A lysine projects from a helix of the target, the ArnR1-like winged helix-turn-helix domain-containing protein from Archaeoglobi, with glutamates one turn away on either side. It offers a binder both a charged tip and a long hydrocarbon stem. The binder here is an antibody Fv, numbered sequentially along each chain rather than by an antibody scheme. All structures and effects on binding are computed, not measured.

Target sequence: MEYGSIATNPNKMKLVQIIAKKEQNLENLAKKIRMPVQTAKSLLEELMEEGLIIKEGEVYKLSEKGEKAIKEIGEFKASV

Starting design: VH: QVQLQQSGPGLVKPSGTLSLTCAVSGASFSDSEGYSWVRQSPGRGLEWIGGIDDDGDTTYSPSLKSRVTMSVDQPKNQFSLHLTSVTAADTAVYYCARREAGLGYWGQGTLVTVSS VL: DIQLTQSPSSLSVSVGDRVTITCRASQAISNRLAWYQQKPGKAPKLLLYAIRNLQSGVPSRFSGSGSGTDFTLTISSLQPEDFATYYCQHRSSGIFFGGGTKVEIK

A model of the two together, with the target as the first chain:
Amino acid sequence: MEYGSIATNPNKMKLVQIIAKKEQNLENLAKKIRMPVQTAKSLLEELMEEGLIIKEGEVYKLSEKGEKAIKEIGEFKASV
Amino acid sequence: QVQLQQSGPGLVKPSGTLSLTCAVSGASFSDSEGYSWVRQSPGRGLEWIGGIDDDGDTTYSPSLKSRVTMSVDQPKNQFSLHLTSVTAADTAVYYCARREAGLGYWGQGTLVTVSS
Amino acid sequence: DIQLTQSPSSLSVSVGDRVTITCRASQAISNRLAWYQQKPGKAPKLLLYAIRNLQSGVPSRFSGSGSGTDFTLTISSLQPEDFATYYCQHRSSGIFFGGGTKVEIK
Repeated sequence: MEYGSIATNPNKMKLVQIIAKKEQNLENLAKKIRMPVQTAKSLLEELMEEGLIIKEGEVYKLSEKGEKAIKEIGEFKASV
Repeated sequence: QVQLQQSGPGLVKPSGTLSLTCAVSGASFSDSEGYSWVRQSPGRGLEWIGGIDDDGDTTYSPSLKSRVTMSVDQPKNQFSLHLTSVTAADTAVYYCARREAGLGYWGQGTLVTVSS
Repeated sequence: DIQLTQSPSSLSVSVGDRVTITCRASQAISNRLAWYQQKPGKAPKLLLYAIRNLQSGVPSRFSGSGSGTDFTLTISSLQPEDFATYYCQHRSSGIFFGGGTKVEIK
């Protein structure tokens, strides 16, 4: 499974983890990660381009690729 | 190994408050995708009560949200359930659970009986 | 709210049988569909997450499939330890469980 850039980008990893906890809109995600809305939007757009998240209406969700990626990263940490 | 240990009284009087606590060991409290309380009675099957993440953000079942509060105590690796104004319909086995992709880890269950 | 309807509600089977349990959602749902096994007096045990991914330690005779509104759990060759009640579960902002399917010895 391809991880995209979340394995090397702490802010993208945190966004994916926050989305995994609760599917939510841009404003809430920006507040949770404590970023300006435009910075968070750019990271979310990159995550969508990488196929790790999708947007339905105003809500960001993990894609099937994203669900598998975060699970595998967590399993890797536990195994080493 | 991740373990969830439940505590709290198993007998509650009608109109009282059901209070349960779940302690998490064997994993970082904040590495989960959230925590939930689920109850089960013969007539209703598995019923999700609500969820809370490590930051204290909650989502409650619509049917219960007027009577439910949840909280986290990060230093103690614990989260709690409070259900107010209980009736006999709230008699059930209550489980806490930790989510990592699905509800992968469950507490042992606590039978809570609502009786005079 | 999304309702999950499981069928059948119960079935009687023999060791070695192929078992298929279905879960139908009242509207299309995402890939956050999970399956659980529960034995009397025990907490549910996660079998599958995200439709078809096996949880660690779950035997490969368990498999999942489906999309949209229709999902299945299959046990390719039932073992004695597989007699239990099975639940599907979907997560969005909340969590929704199916009504369960009891798998009993014939």

That lysine is target Lys71, flanked by Glu67 and Glu75. The site also takes in target Ala20 and Lys21 on another helix. Each mutant is compared with the parent, meaning the best design so far.

## Mutant 1: light-chain 49

Is the light-chain Tyr49→Arg mutant predicted to bind the target more strongly than the parent?

Prediction: No, it appears to bind far more weakly. In the parent, this framework tyrosine rests against target Lys71, and the mutant has no reliable bound arrangement. An aromatic ring suits a lysine's stem, whereas arginine probably gives up that fit and brings two positive charges together.

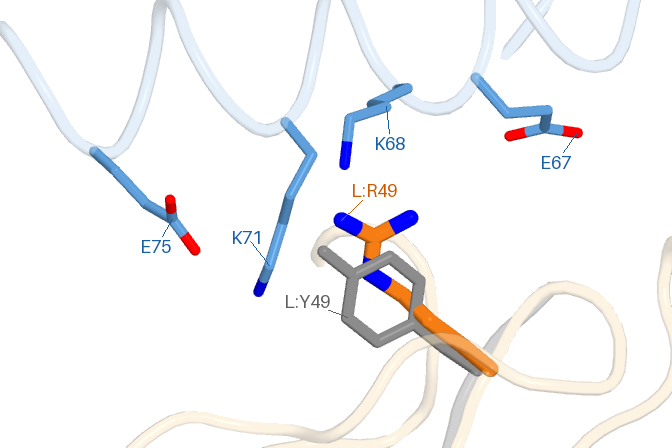
Light-chain Tyr49→Arg near target Glu67, Lys68, Lys71 and Glu75, with the old side chain gray, the new one orange and target residues blue. The close-ups each come from a single predicted structure, whose polar contacts are dashed; the text goes by what most predictions agree on, which may be fewer bonds.

## Mutant 2: heavy-chain 30, light-chain 49 and 55

Which better describes the mutant with heavy-chain Ser30→Tyr and light-chain Tyr49→Thr and Gln55→Tyr: a stronger predicted binder than the parent, or a weaker one?

Prediction: A much weaker one, which cannot be placed on the target with confidence. In the parent, Ser30 only grazes target Lys21, while Tyr49 packs against target Lys71 and Gln55 in CDR-L2 hydrogen-bonds to it. Disturbing both partners of that lysine is a plausible cause, but the three edits cannot be separated.

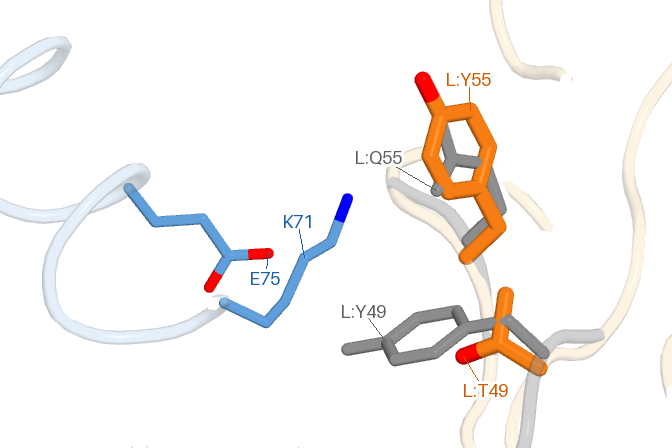
Light-chain Tyr49→Thr and Gln55→Tyr near target Lys71 and Glu75.

## Mutant 3: light-chain 93

Is the light-chain Ser93→Ala mutant expected to bind more tightly or more loosely than the parent?

Prediction: Neither; it binds about as well. This CDR-L3 position makes no lasting target contact as serine or as alanine, so the hydroxyl seems dispensable. The parent is kept.

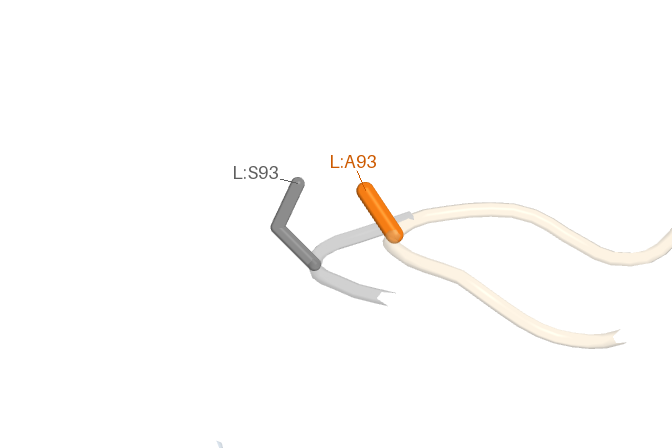
Light-chain Ser93→Ala, with no target residue close enough to be drawn.

## Mutant 4: heavy-chain 30, 32 and 57

Is the mutant with heavy-chain Ser30→Asn, Ser32→Gly and Asp57→Asn predicted to bind more strongly?

Prediction: No, far more weakly, and no dependable complex emerges. In the parent, the two CDR-H1 serines just brush target Lys21, and Asp57 in CDR-H2 has no regular partner. Such faint contacts do not explain the loss. Glycine may loosen the loop, or removing a negative charge may matter near a lysine-rich surface.

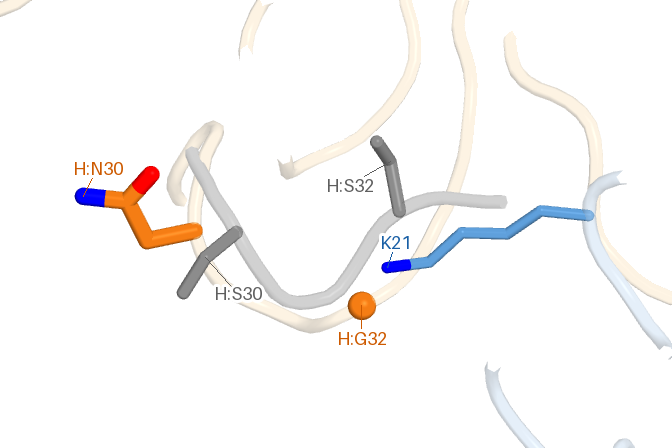
Heavy-chain Ser30→Asn and Ser32→Gly near target Lys21.

## Mutant 5: light-chain 91

Which better describes the light-chain Arg91→Tyr mutant: a stronger predicted binder than the parent, or a weaker one?

Prediction: A stronger one, and it becomes the parent. Arg91 in CDR-L3 hydrogen-bonds to the backbone of target Ala20 and Lys21, whereas tyrosine makes only glancing contact with target Glu67. New hydrogen bonds form elsewhere, from heavy-chain Arg99 to the target Lys21 backbone and from light-chain Ser92 to target Glu23. The gain may come from neighbors settling better once a crowded cluster of binder arginines loses a member.

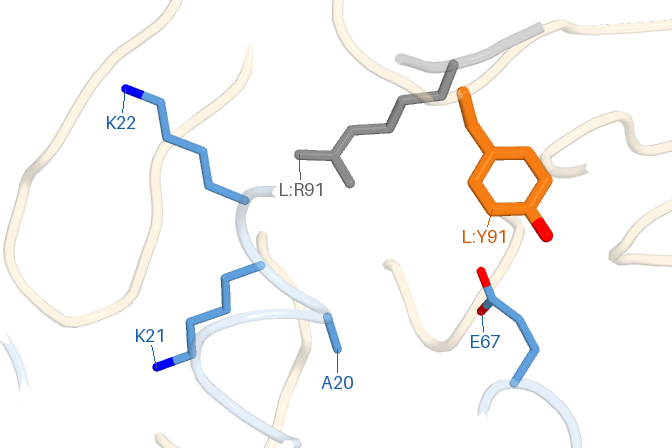
Light-chain Arg91→Tyr near target Ala20, Lys21, Lys22 and Glu67.

## Mutant 6: heavy-chain 101

Is the heavy-chain Ala101→Val mutant expected to bind more tightly or more loosely than the parent?

Prediction: More loosely, so alanine stays. Both residues pack against target Lys71 from CDR-H3, and the larger one finds no additional partner. The contacts leave the loss unexplained, though a branched side chain may sit awkwardly in this parent.

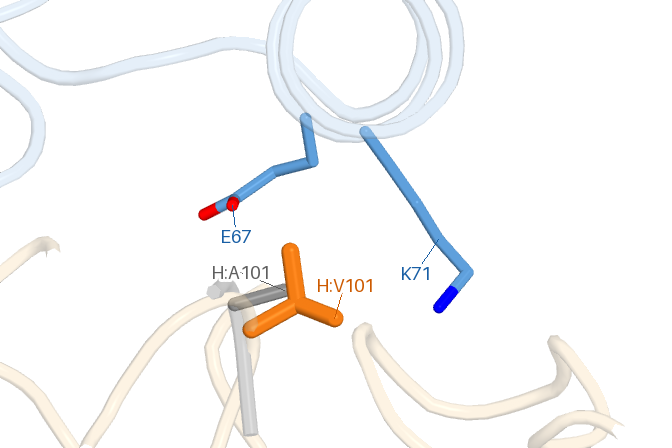
Heavy-chain Ala101→Val near target Glu67 and Lys71.

## Mutant 7: heavy-chain 33 and 101, light-chain 55

Is the mutant with heavy-chain Glu33→Ile and Ala101→Val and light-chain Gln55→Val predicted to bind more strongly?

Prediction: Yes, it appears to, and all three edits are carried forward. Glu33 in CDR-H1 touches target Ala20 but lies near the like charge of target Glu67. Isoleucine removes that repulsion and lies against target Gln17, Ala20 and Lys21. Val101 now reaches target Glu67 and Ile70 as well as Lys71, while Val55 gives up glutamine's hydrogen bond and only skims target Lys71 and Glu75.

Elsewhere, heavy-chain Glu100 gains a salt bridge to target Lys71, and heavy-chain Val2 gains packing and a backbone-to-backbone hydrogen bond with target Ala78. No single edit can take the credit. Since Val101 alone is unfavorable in the previous mutant, its value probably depends on its neighbors.

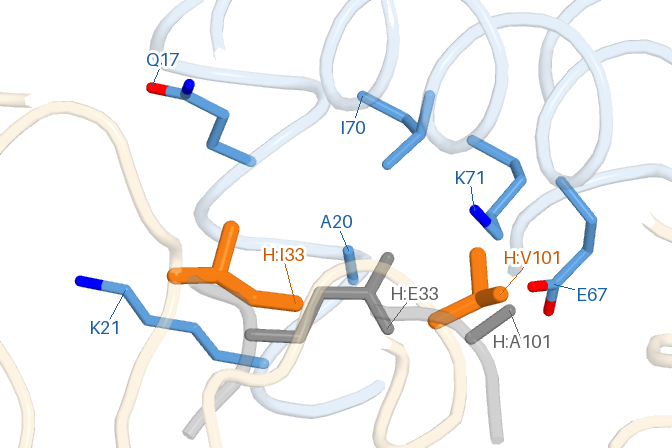
Heavy-chain Glu33→Ile and Ala101→Val near target Gln17, Ala20, Lys21, Glu67, Ile70 and Lys71.

## Mutant 8: heavy-chain 99, light-chain 49 and 53

Which better describes the mutant with heavy-chain Arg99→Ser and light-chain Tyr49→Ile and Asn53→Gln: a stronger predicted binder than the parent, or a weaker one?

Prediction: A far weaker one, with no trustworthy placement on the target. In the parent, Arg99 in CDR-H3 hydrogen-bonds to the target Ala20 backbone, Tyr49 covers target Glu67, Lys68 and Lys71, and Asn53 in CDR-L2 packs and hydrogen-bonds with target Glu64. Serine lacks arginine's reach, isoleucine lacks the flat ring, and glutamine shifts the amide outward. Any of these could contribute.

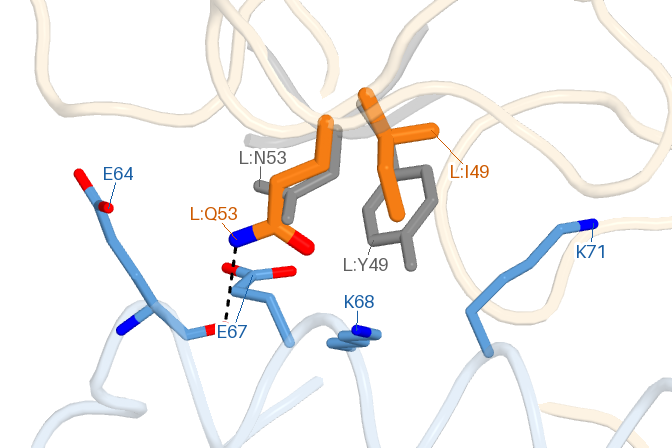
Light-chain Tyr49→Ile and Asn53→Gln near target Glu64, Glu67, Lys68 and Lys71.

## Mutant 9: light-chain 52

Is the light-chain Arg52→Ser mutant expected to bind more tightly or more loosely than the parent?

Prediction: Neither; it binds comparably, and arginine stays. The salt bridge from this CDR-L2 position to target Glu64 dwindles to a light touch, and light-chain Arg32 stops packing against target Ala20. The bridge seems to add little, as often happens when water competes for both charges.

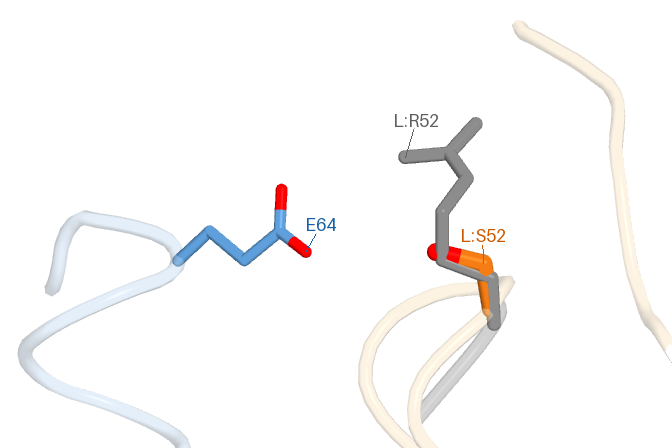
Light-chain Arg52→Ser near target Glu64.

## Mutant 10: light-chain 93

Is the light-chain Ser93→Tyr mutant predicted to bind more strongly?

Prediction: No, it appears comparable, and the parent is unchanged. Serine grazes target Lys21, while tyrosine leans on target Lys22. Together with the alanine result, this suggests a tolerant edge position where extra contact brings no clear benefit.

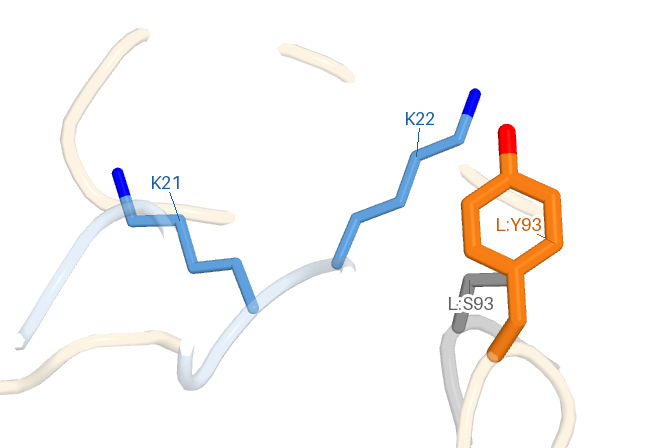
Light-chain Ser93→Tyr near target Lys21 and Lys22.

## Mutant 11: light-chain 50

Which better describes the light-chain Ala50→Asn mutant: a stronger predicted binder than the parent, or a weaker one?

Prediction: A much weaker one. Both residues pack against target Glu67 from CDR-L2, but the surroundings change. Light-chain Arg32 loses its packing on that glutamate, and light-chain Arg52 and Asn53 lose their salt bridge and hydrogen bond to target Glu64. Heavy-chain Asp55 gains a salt bridge to target Lys14 and light-chain Ser93 meets target Lys22, evidently without compensating. The larger, polar side chain probably wedges a snug region apart.

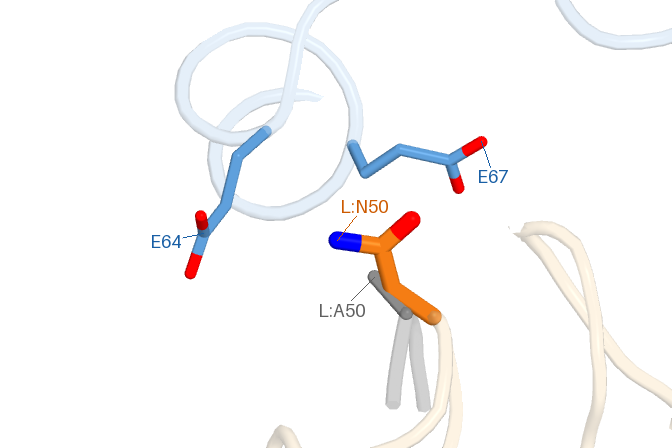
Light-chain Ala50→Asn near target Glu64 and Glu67.

## Mutant 12: heavy-chain 101

Is the heavy-chain Val101→Gly mutant expected to bind more tightly or more loosely than the parent?

Prediction: More loosely. Valine nestles among target Glu67, Ile70 and Lys71, whereas glycine holds no steady contact. Light-chain Tyr49 and Tyr91 also lose their packing on target Glu67, including the hydrogen bond Tyr91 makes there in this parent, and heavy-chain Glu100 comes near the like charge of target Glu75. Valine now seems to fill a space and steady the residues around it.

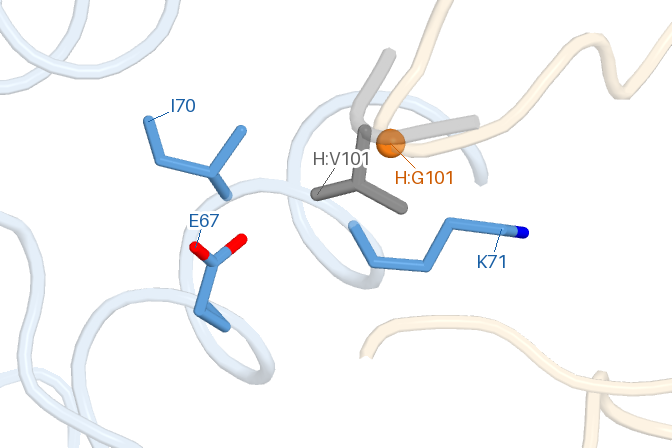
Heavy-chain Val101→Gly near target Glu67, Ile70 and Lys71.

## Mutant 13: heavy-chain 101

Is the heavy-chain Val101→Arg mutant predicted to bind more strongly?

Prediction: No, it appears to bind far more weakly and has no convincing bound position. Although target Glu67 is close, arginine is probably too long for the space valine occupies, and it would put a positive charge beside target Ile70 and Lys71.

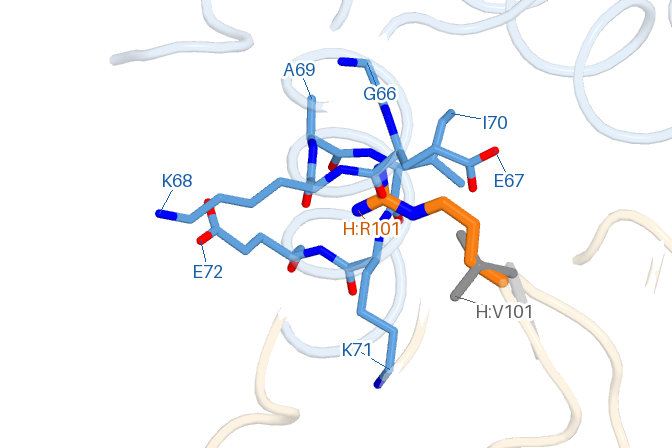
Heavy-chain Val101→Arg near target Glu67, Lys68, Ile70 and Lys71.

## Mutant 14: heavy-chain 100

Which better describes the heavy-chain Glu100→Ser mutant: a stronger predicted binder than the parent, or a weaker one?

Prediction: A weaker one. This CDR-H3 glutamate forms a salt bridge with target Lys71, packs against it and Gly74, and hydrogen-bonds to the target Glu75 backbone. Serine keeps only the packing on Lys71. Heavy-chain Val2 loses its backbone hydrogen bond to target Ala78, heavy-chain Tyr105 loses its packing there, and heavy-chain Val101 slips off target Glu67. Both the charge and the length of glutamate probably help hold this helix.

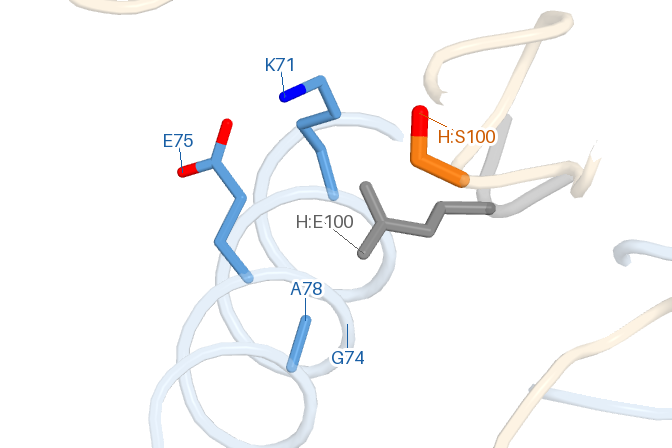
Heavy-chain Glu100→Ser near target Lys71, Gly74, Glu75 and Ala78.

## Mutant 15: heavy-chain 33, light-chain 91 and 93

Is the mutant with heavy-chain Ile33→Leu and light-chain Tyr91→Met and Ser93→Gly expected to bind more tightly or more loosely than the parent?

Prediction: Far more loosely. Leucine keeps target Ala20 and Lys21 but trades Gln17 for Ile70. Methionine loses tyrosine's packing and hydrogen bond with target Glu67, and glycine loses serine's faint touch on target Lys21. On the heavy chain, Val2's hydrogen bond to target Ala78 disappears, as does the packing of Glu100 on target Gly74 and Val101 on target Ile70. Losing the tyrosine is a reasonable suspect, but it is not tested alone.

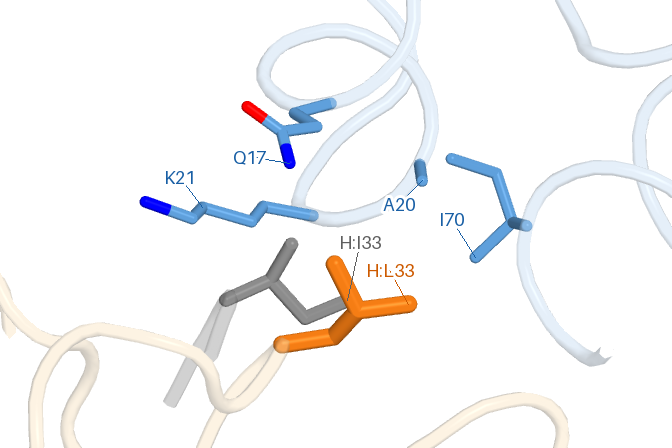
Heavy-chain Ile33→Leu near target Gln17, Ala20, Lys21 and Ile70.

## Mutant 16: light-chain 51

Is the light-chain Ile51→Val mutant predicted to bind more strongly?

Prediction: Yes, it appears to, and the edit is kept. Neither residue makes lasting contact with the target, so contacts do not account for the gain. The smaller side chain may subtly adjust CDR-L2, where the neighboring residues face target Glu64 and Glu67.

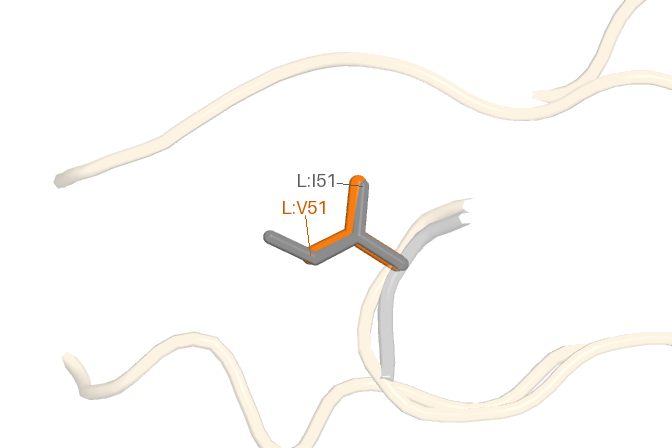
Light-chain Ile51→Val, with no target residue close enough to be drawn.

## What the target wants

Mutant 16 is the best design overall, with a confidently modelled interface and far stronger predicted binding than the starting design. It carries heavy-chain Glu33→Ile and Ala101→Val, and light-chain Ile51→Val, Gln55→Val and Arg91→Tyr.

Final design: VH: QVQLQQSGPGLVKPSGTLSLTCAVSGASFSDSIGYSWVRQSPGRGLEWIGGIDDDGDTTYSPSLKSRVTMSVDQPKNQFSLHLTSVTAADTAVYYCARREVGLGYWGQGTLVTVSS VL: DIQLTQSPSSLSVSVGDRVTITCRASQAISNRLAWYQQKPGKAPKLLLYAVRNLVSGVPSRFSGSGSGTDFTLTISSLQPEDFATYYCQHYSSGIFFGGGTKVEIK

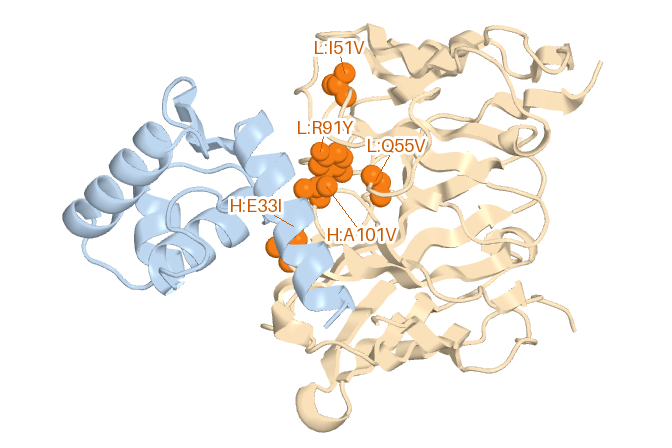
The whole final complex, with the target pale blue, the binder pale orange and side chains that differ from the start as orange spheres.

The predictions favor surrounding target Lys71 with a ring at light-chain 49, a long acidic side chain at heavy-chain 100 and a compact nonpolar one at heavy-chain 101. Valine suits that last position when accompanied by heavy-chain Ile33 and light-chain Val55. Against target Glu67, they favor a small residue at light-chain 50 and tyrosine at light-chain 91, with light-chain Arg32 supplying a salt bridge.

On the other helix, the favored design lays nonpolar heavy-chain Ile33 across target Gln17, Ala20 and Lys21, while heavy-chain Arg99 and light-chain Arg32 hydrogen-bond to the Ala20 backbone. Heavy-chain Asp53 and Asp57 pair with target Lys21 and Lys32. None of these residues is tested alone, so their individual worth is less certain.

Light-chain 52 and 93 appear tolerant, and valine is preferred to isoleucine at light-chain 51 despite making no steady contact. The predictions argue against placing arginine beside target Lys71, enlarging light-chain Ala50 to asparagine, or trimming heavy-chain Glu100 and Val101 to serine and glycine. Every mutant that replaces light-chain Tyr49 is also predicted to bind far more weakly.